# Nanobody vs. an RNA-binding protein (Terrabacteria group): substitutions step by step

The target is an RNA-binding protein from the Terrabacteria group. Structures and binding outcomes alike are computed with a model, not measured.

Target sequence: MIKLEIDTPYITLQQALKLSGIIGSGGSAKAILQQNLVLVNDIPEQRRGRKLIPGDQVIVFDETLLIEKSNHEH

Starting nanobody (the binder), numbered sequentially along the chain: EVQLVESGGGLVQAGGSLRLSCAASGRTSSIYAMGWFRQAPGKERTFVARILWESGSTYYADSVKGRFTISRDNAKNTVYLQMNSLKPEDTAIYYCAALILSSTGTLSLYWGQGTQVTVSS

Here is the predicted structure of the unmutated complex.
């Protein structure tokens, strides 16, 4: 399980997967998404622009990505 | 906290070249990956290229393969994007992104402020 902290309201599915190296370019990502191989909160997701918020979980192949809110201390 | 500062953007004629730089500073204990995204006016931010820090493994969007090269300087915590054979369709704000790995195994995502690239015909 990989934890990904964000300090923005969301990150898109494409941004998370491509920056982390889990999947490749738009064509390869499109095919994987269209085959229902990517689950967001245990539900197949086909939209690369799906907004992921803290608490969302992404499963693809053997990888699990958990989106978390970045901690901020005063 | 981590800051990303892009530089190297500007105005260039079609067919020209630019080199973007992005330096990470602050608590950069372990860079996992760095990369570039771009956003054209009225469009969503899209992937350009990324490099995995330890292995040096690169990956590119189909639209830039063969024209753009991503590279890194480990000692300077800096990623580069060499952009050759530029086209008007490459016009966008280019954003640097970094994934920083903590000692507890958590990845933290940081974004730069963006640098404008304008390719004129």

## Step 1: S108Y

S108 is in the binder's CDR3, where it hydrogen-bonds to E5 of the target. The substitution swaps this small polar residue for a large aromatic one.

Of the two, the better predicted binder is the baseline, by a plain margin, so S108 stays. The model finds no reliable placement for Y108, so its new contacts can't be read. A likely reason is size: tyrosine needs far more room than serine beside E5.

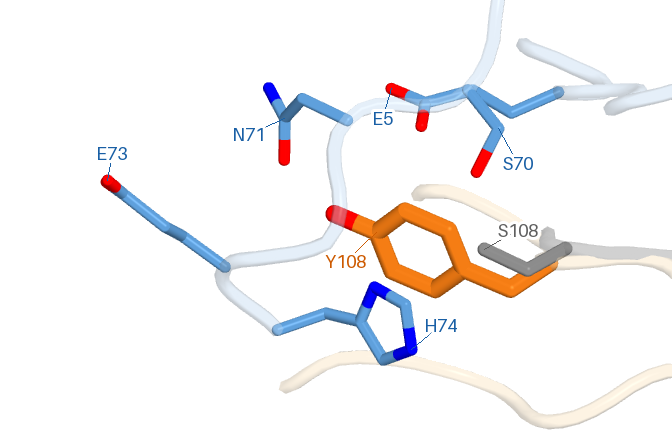
Close-up of S108Y near target residues E5, S70, N71, E73 and H74, with the old side chain gray, the new one orange and the target's residues blue. The close-ups each come from a single predicted structure, whose polar contacts are dashed; a bond that most other predictions lack is treated as absent in the text.

## Step 2: L99T

L99, also in CDR3, lies against L19 and S20 of the target. Threonine is smaller and brings a hydroxyl group.

The modelled complex suggests that L99T tightens binding relative to the baseline, so T99 is carried forward. T99 still rests against L19 and now hydrogen-bonds to that residue's backbone, though the contact with S20 is gone. Nearby, the binder's F47 picks up contacts with Q14, and R50 gains a hydrogen bond to the backbone of I23, while Y59 lets go of G24. The probable benefit is that threonine adds a polar interaction without giving up L19.

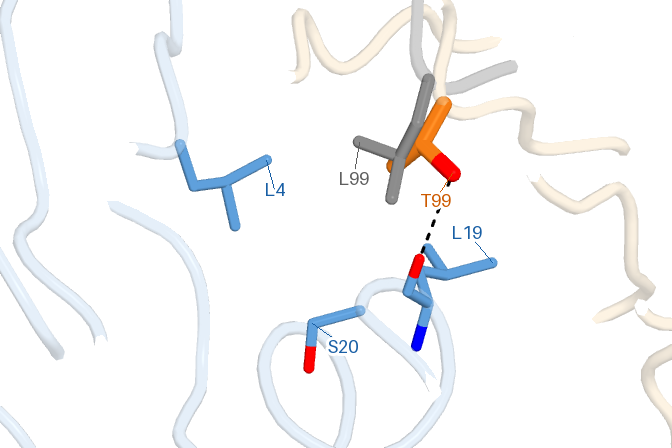
Close-up of L99T with target residues L4, L19 and S20.

## Step 3: L107E

L107 sits in the middle of the CDR3 contact. Its side chain lies against I2, L4 and S20 of the target, and its backbone hydrogen-bonds with the backbones of K3 and E5. The substitution puts a negative charge there.

With L107E, the binder is predicted to hold the target far less tightly, and L107 is kept. The variant has no dependable modelled position, so what E107 would touch is unknown. The simplest inference is that a charged side chain is a poor replacement for a greasy one next to I2 and L4.

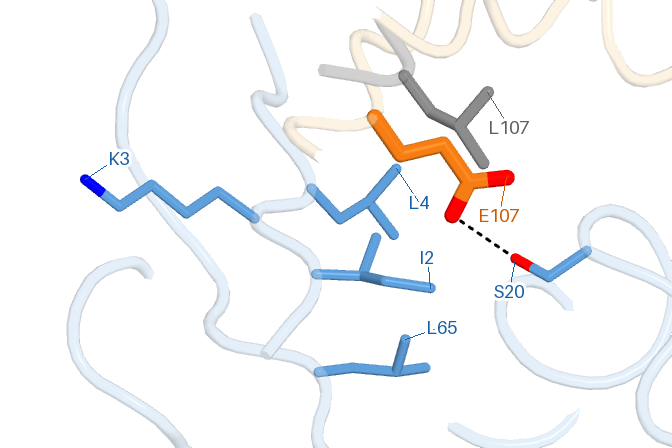
Close-up of L107E with target residues I2, K3, L4, S20 and L65.

## Step 4: R50T

R50 is in CDR2, and its side chain hydrogen-bonds to the backbones of K18 and I23 on the target. Threonine is shorter and uncharged.

The R50T variant is predicted to be the stronger binder, so T50 enters the baseline. T50 now rests against K18. The binder's Y59 shifts as well: it regains G24 but loses its contact with K18 and its hydrogen bonds to the backbones of G27 and A29. On paper that is a net loss of interactions, so the contacts don't explain the gain.

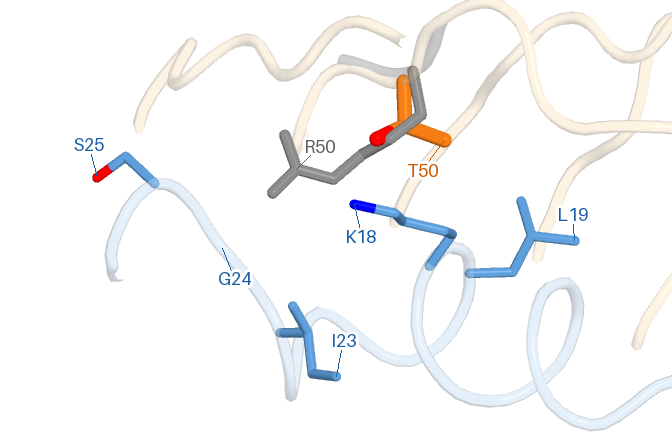
Close-up of R50T with target residues K18, L19, I23, G24 and S25.

## Step 5: Y32H, T50R and L109F

Three substitutions arrive together. Y32, in CDR1, lies against S20 and hydrogen-bonds to its backbone. T50 rests against K18, and T50R restores the original arginine. L109, in CDR3, touches I6 and I11 and shares a backbone-to-backbone hydrogen bond with E5.

The triple variant is expected to associate with the target more readily than the baseline, and all three substitutions are carried forward. H32 keeps both of the interactions Y32 had. R50 makes only light contact with K18, I23, G24 and S25. F109 keeps the backbone bond to E5 but now lies against L4, Q15 and L19. Elsewhere, A33 gains L19 as A97 loses its closer contact there, and Y59 trades G24 for K18. The broad aromatic ring at 109 may help by covering more greasy surface, but nothing here separates its effect from the other two.

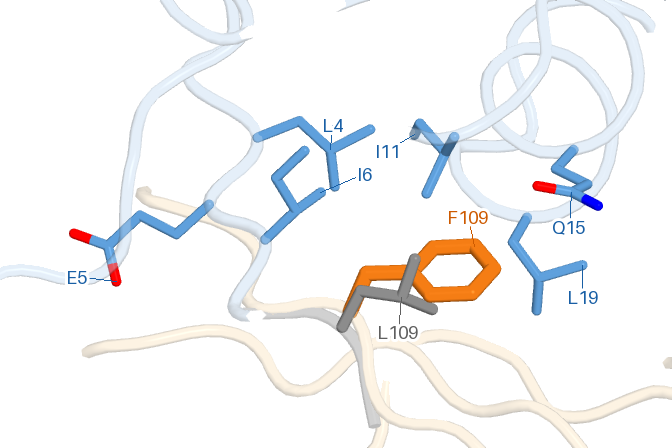
Close-up of L109F with target residues L4, E5, I6, I11, Q15 and L19.

## Step 6: L107S

Back to L107, which still lies against I2, L4 and S20 and still pairs through its backbone with K3 and E5. Serine is small and polar but uncharged.

The variant is a much weaker binder by prediction, and the baseline stands. S107 can't be placed reliably either. Since serine carries no charge, charge alone can't be the whole story at 107; the shared problem with L107E is probably the loss of leucine's greasy bulk.

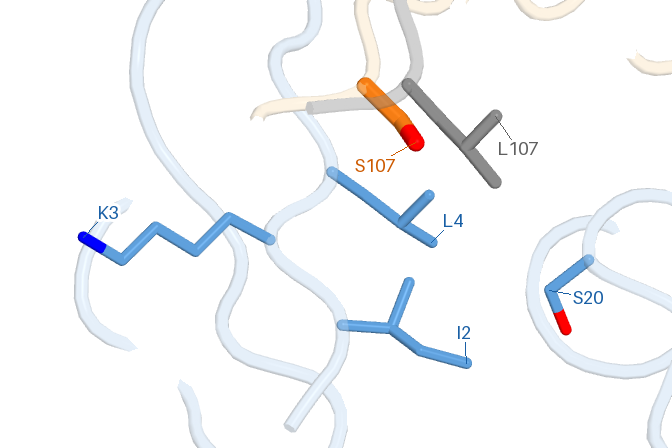
Close-up of L107S with target residues I2, K3, L4 and S20.

## Step 7: Y59V, A97R and A98V

Y59, in CDR2, lies against K18 and S25. A97 and A98, in CDR3, each make only slight contact with L19. The three substitutions are made at once.

Of the two designs, the baseline is predicted to be the better binder by a wide margin, so Y59, A97 and A98 all remain. None of the new residues has a trustworthy modelled position. Bulk and charge added at 97 could be to blame, but with three changes at once the loss can't be assigned.

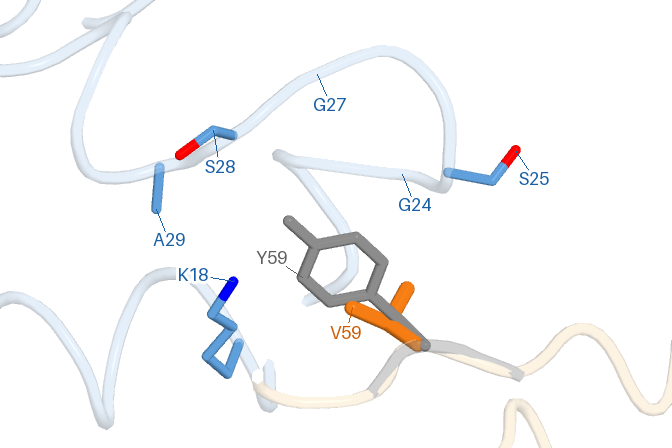
Close-up of Y59V, laid onto the earlier design's pose, with target residues K18, G24, S25, G27, S28 and A29.

## Step 8: Y59S

Here Y59 changes alone. The tyrosine still lies against K18 and S25, and serine is much smaller but keeps a hydroxyl group.

Y59S is predicted to tighten binding compared with the baseline, and S59 is carried forward. S59 hydrogen-bonds to K18, and the neighboring R50 now lies against K18 too. A small polar residue may simply suit the charged K18 while leaving space for R50.

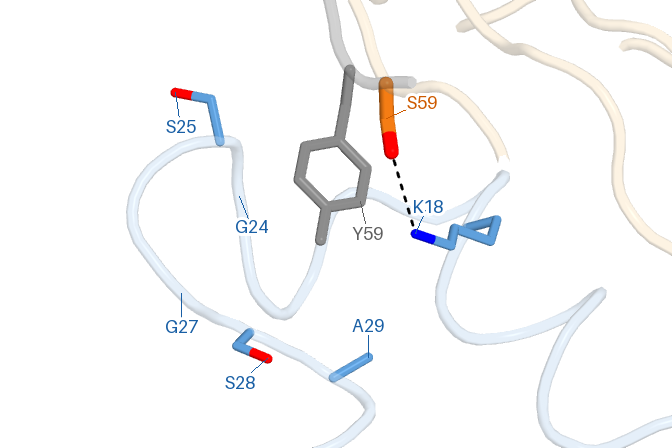
Close-up of Y59S with target residues K18, G24, S25, G27, S28 and A29.

## Step 9: T28V, L107P and F109L

T28, in CDR1, has no lasting contact with the target. L107 has the contacts described above. F109 now reaches L4, I11, Q15 and L19, with its backbone bonded to that of E5. F109L returns that position to its original leucine.

With these three substitutions, the binder appears in the model to grip the target far less tightly, so none is kept. The new residues have no reliable placement. Proline is a poor fit for backbone pairing of the kind L107 makes, which makes it a reasonable suspect, though not an isolated one.

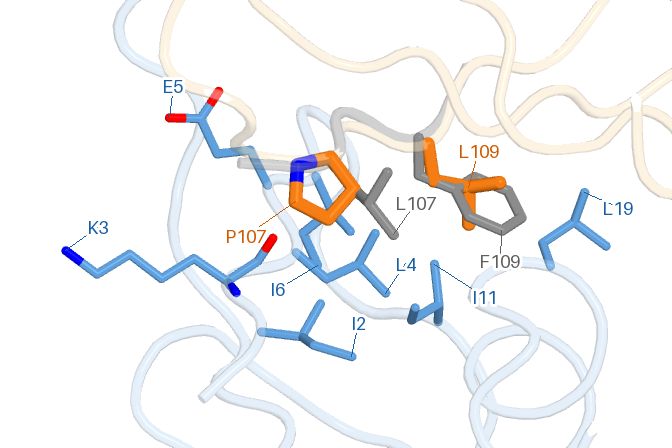
Close-up of F109L and L107P, laid onto the earlier design's pose, with target residues I2, K3, L4, E5, I6, I11 and L19.

## Step 10: F109K

This step changes only F109, which lies against L4, I11, Q15 and L19. Lysine is long, flexible and positively charged.

The F109K variant is predicted to be a far weaker binder, and F109 stays. The model doesn't settle on a position for K109. Placing a charge where an aromatic ring met mostly greasy residues is the likely cost.

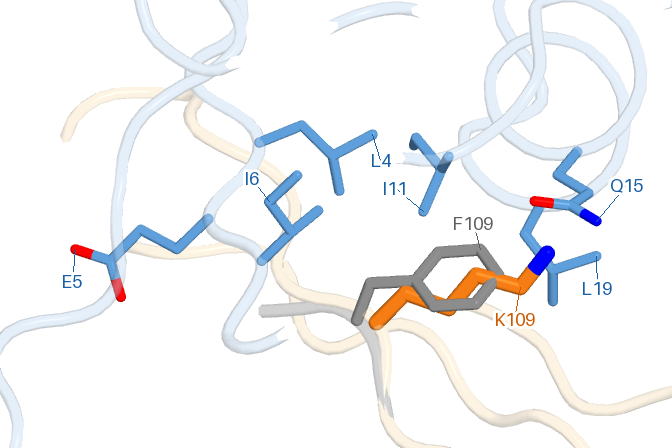
Close-up of F109K, laid onto the earlier design's pose, with target residues L4, E5, I6, I11, Q15 and L19.

## Step 11: T106V

T106, in CDR3, lies against K3 and E5. Valine is close to it in size and shape but lacks the hydroxyl group.

Neither design is predicted to be the better binder, and T106 is retained. V106 touches the same two residues, K3 and E5. The hydroxyl group probably contributes little here, since similar bulk does the same job.

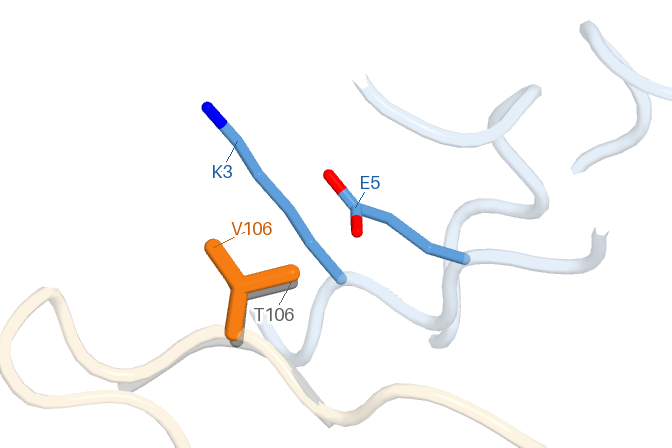
Close-up of T106V with target residues K3 and E5.

## Step 12: A97F

A97 makes slight contact with L19. Phenylalanine is greasy, as L19 is, but far larger than alanine.

The variant is expected to associate with the target much less readily than the baseline, so A97 stays. F97 has no dependable modelled position. Crowding is the natural inference: matching L19 in character doesn't help if the ring has no room.

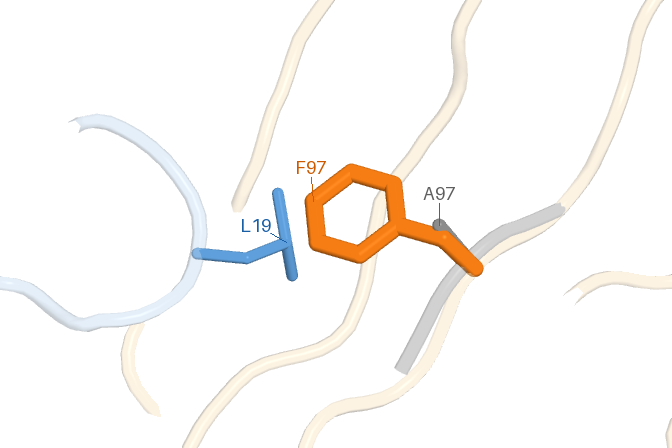
Close-up of A97F, laid onto the earlier design's pose, with target residue L19.

## Step 13: A97G, L107F and Y110N

Three CDR3 positions change together. A97 grazes L19, L107 holds its central place against I2, L4 and S20, and Y110 makes light contact with H72.

The modelled complex suggests that this combination loosens binding severely, and the baseline is unchanged. No new contacts can be read with confidence. Phenylalanine at 107 is greasy but bulkier than leucine, so a poor fit there is possible, but the other two changes can't be ruled out.

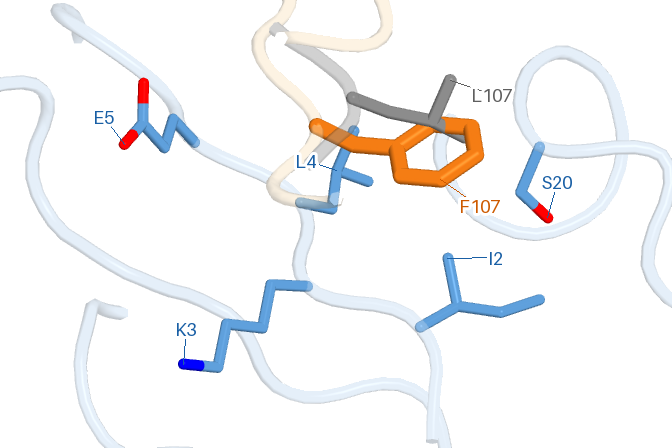
Close-up of L107F, laid onto the earlier design's pose, with target residues I2, K3, L4, E5 and S20.

## Step 14: S57R

S57, in CDR2, hydrogen-bonds to S25 of the target. Arginine is much longer and positively charged.

With S57R, the binder is predicted to hold the target just as tightly as before, and S57 is kept. R57 loses the bond to S25 and only skims G24. That bond probably adds little to the prediction.

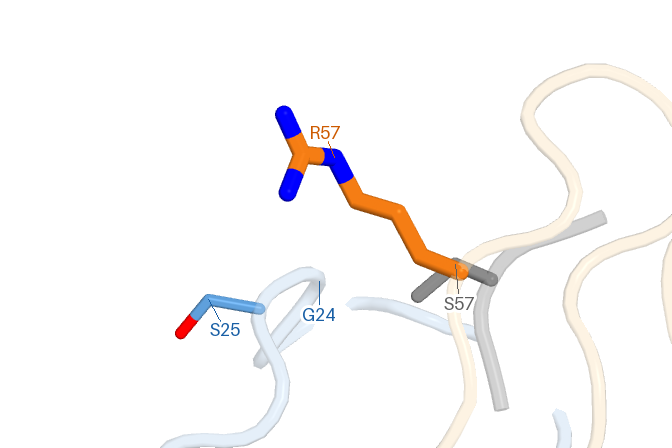
Close-up of S57R with target residues G24 and S25.

## Step 15: S57G

The same serine, with the same hydrogen bond to S25, now becomes glycine, which has no side chain to offer.

The S57G variant is seemingly no different as a binder, again by prediction, and S57 remains. G57 brushes S25, while the backbone of neighboring T58 forms a hydrogen bond to S25. That replacement bond may offset the lost one.

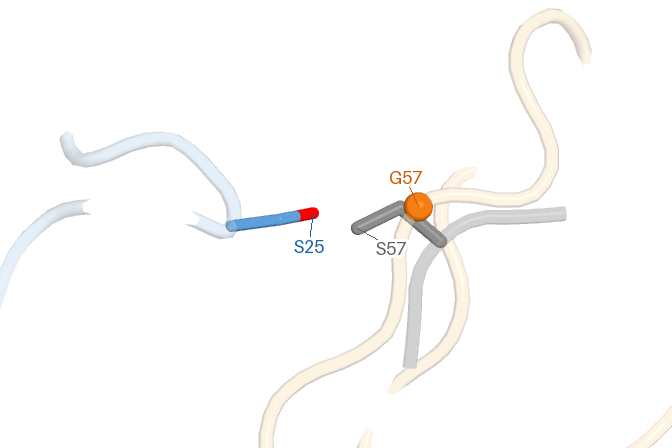
Close-up of S57G with target residue S25.

## Step 16: Y110F

Y110 touches H72 only lightly. Phenylalanine keeps the ring and drops the hydroxyl group.

Neither the variant nor the baseline comes out as the better predicted binder, so Y110 stays. F110 has no lasting contact with the target. So little was at stake in the original contact that a neutral result is unsurprising.

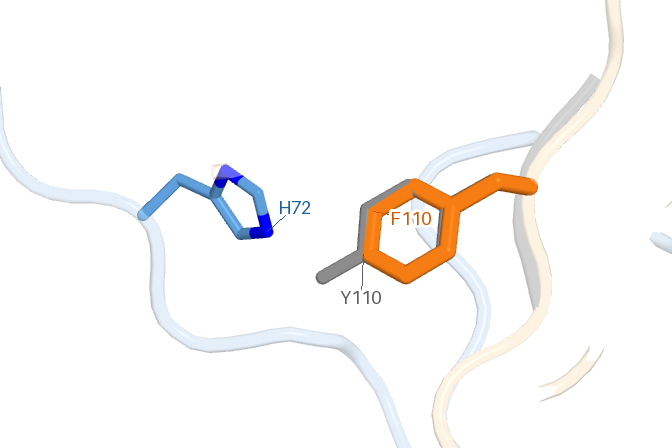
Close-up of Y110F with target residue H72.

## The final design

The best design is the baseline from step 8. It differs from the start by Y32H, Y59S, L99T and L109F, with R50 back to its original identity, and is predicted to bind far better than the starting nanobody.

Final nanobody: EVQLVESGGGLVQAGGSLRLSCAASGRTSSIHAMGWFRQAPGKERTFVARILWESGSTSYADSVKGRFTISRDNAKNTVYLQMNSLKPEDTAIYYCAATILSSTGTLSFYWGQGTQVTVSS

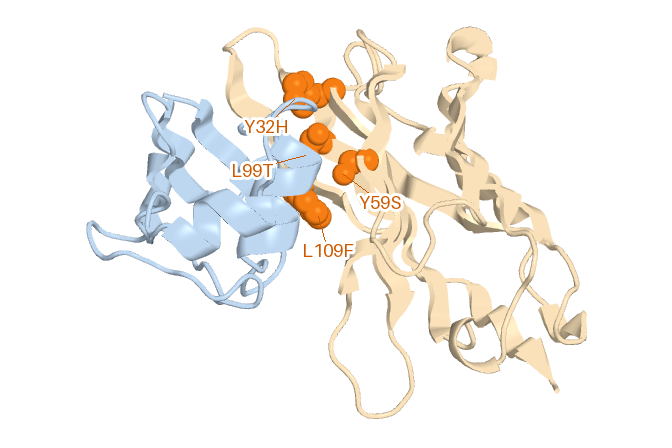
The whole final complex, with the target pale blue, the binder pale orange and the side chains that differ from the start shown as orange spheres.

## What this target wants from a binder

The predictions favor a CDR3 that pairs with the target's I2–I6 strand and sets greasy side chains against it and the nearby helix. Position 107 is the most demanding: keep leucine. Glutamate and serine each fail there alone, while proline and phenylalanine were tried only in losing combinations.

At 109, favor a large aromatic residue and avoid lysine. Whether phenylalanine really beats leucine is unproven, because both swaps between them came with other changes. At 97, stay small, since phenylalanine alone is heavily penalized. At 99, threonine is favored over leucine, and at 108, serine over tyrosine.

Around K18, a small polar residue at 59 is preferred to tyrosine. Position 50 remains unclear: threonine helped when it came in, yet arginine returned as part of a better trio. Histidine at 32 keeps tyrosine's contacts, but its own effect was never isolated.

Positions 57 and 106 look tolerant of the changes tried, as does 110 toward phenylalanine, so they are reasonable places to adjust other properties. The binder's F37, F47 and W111 also touch the target's helix, but they were never varied, so the safest course is to leave them alone.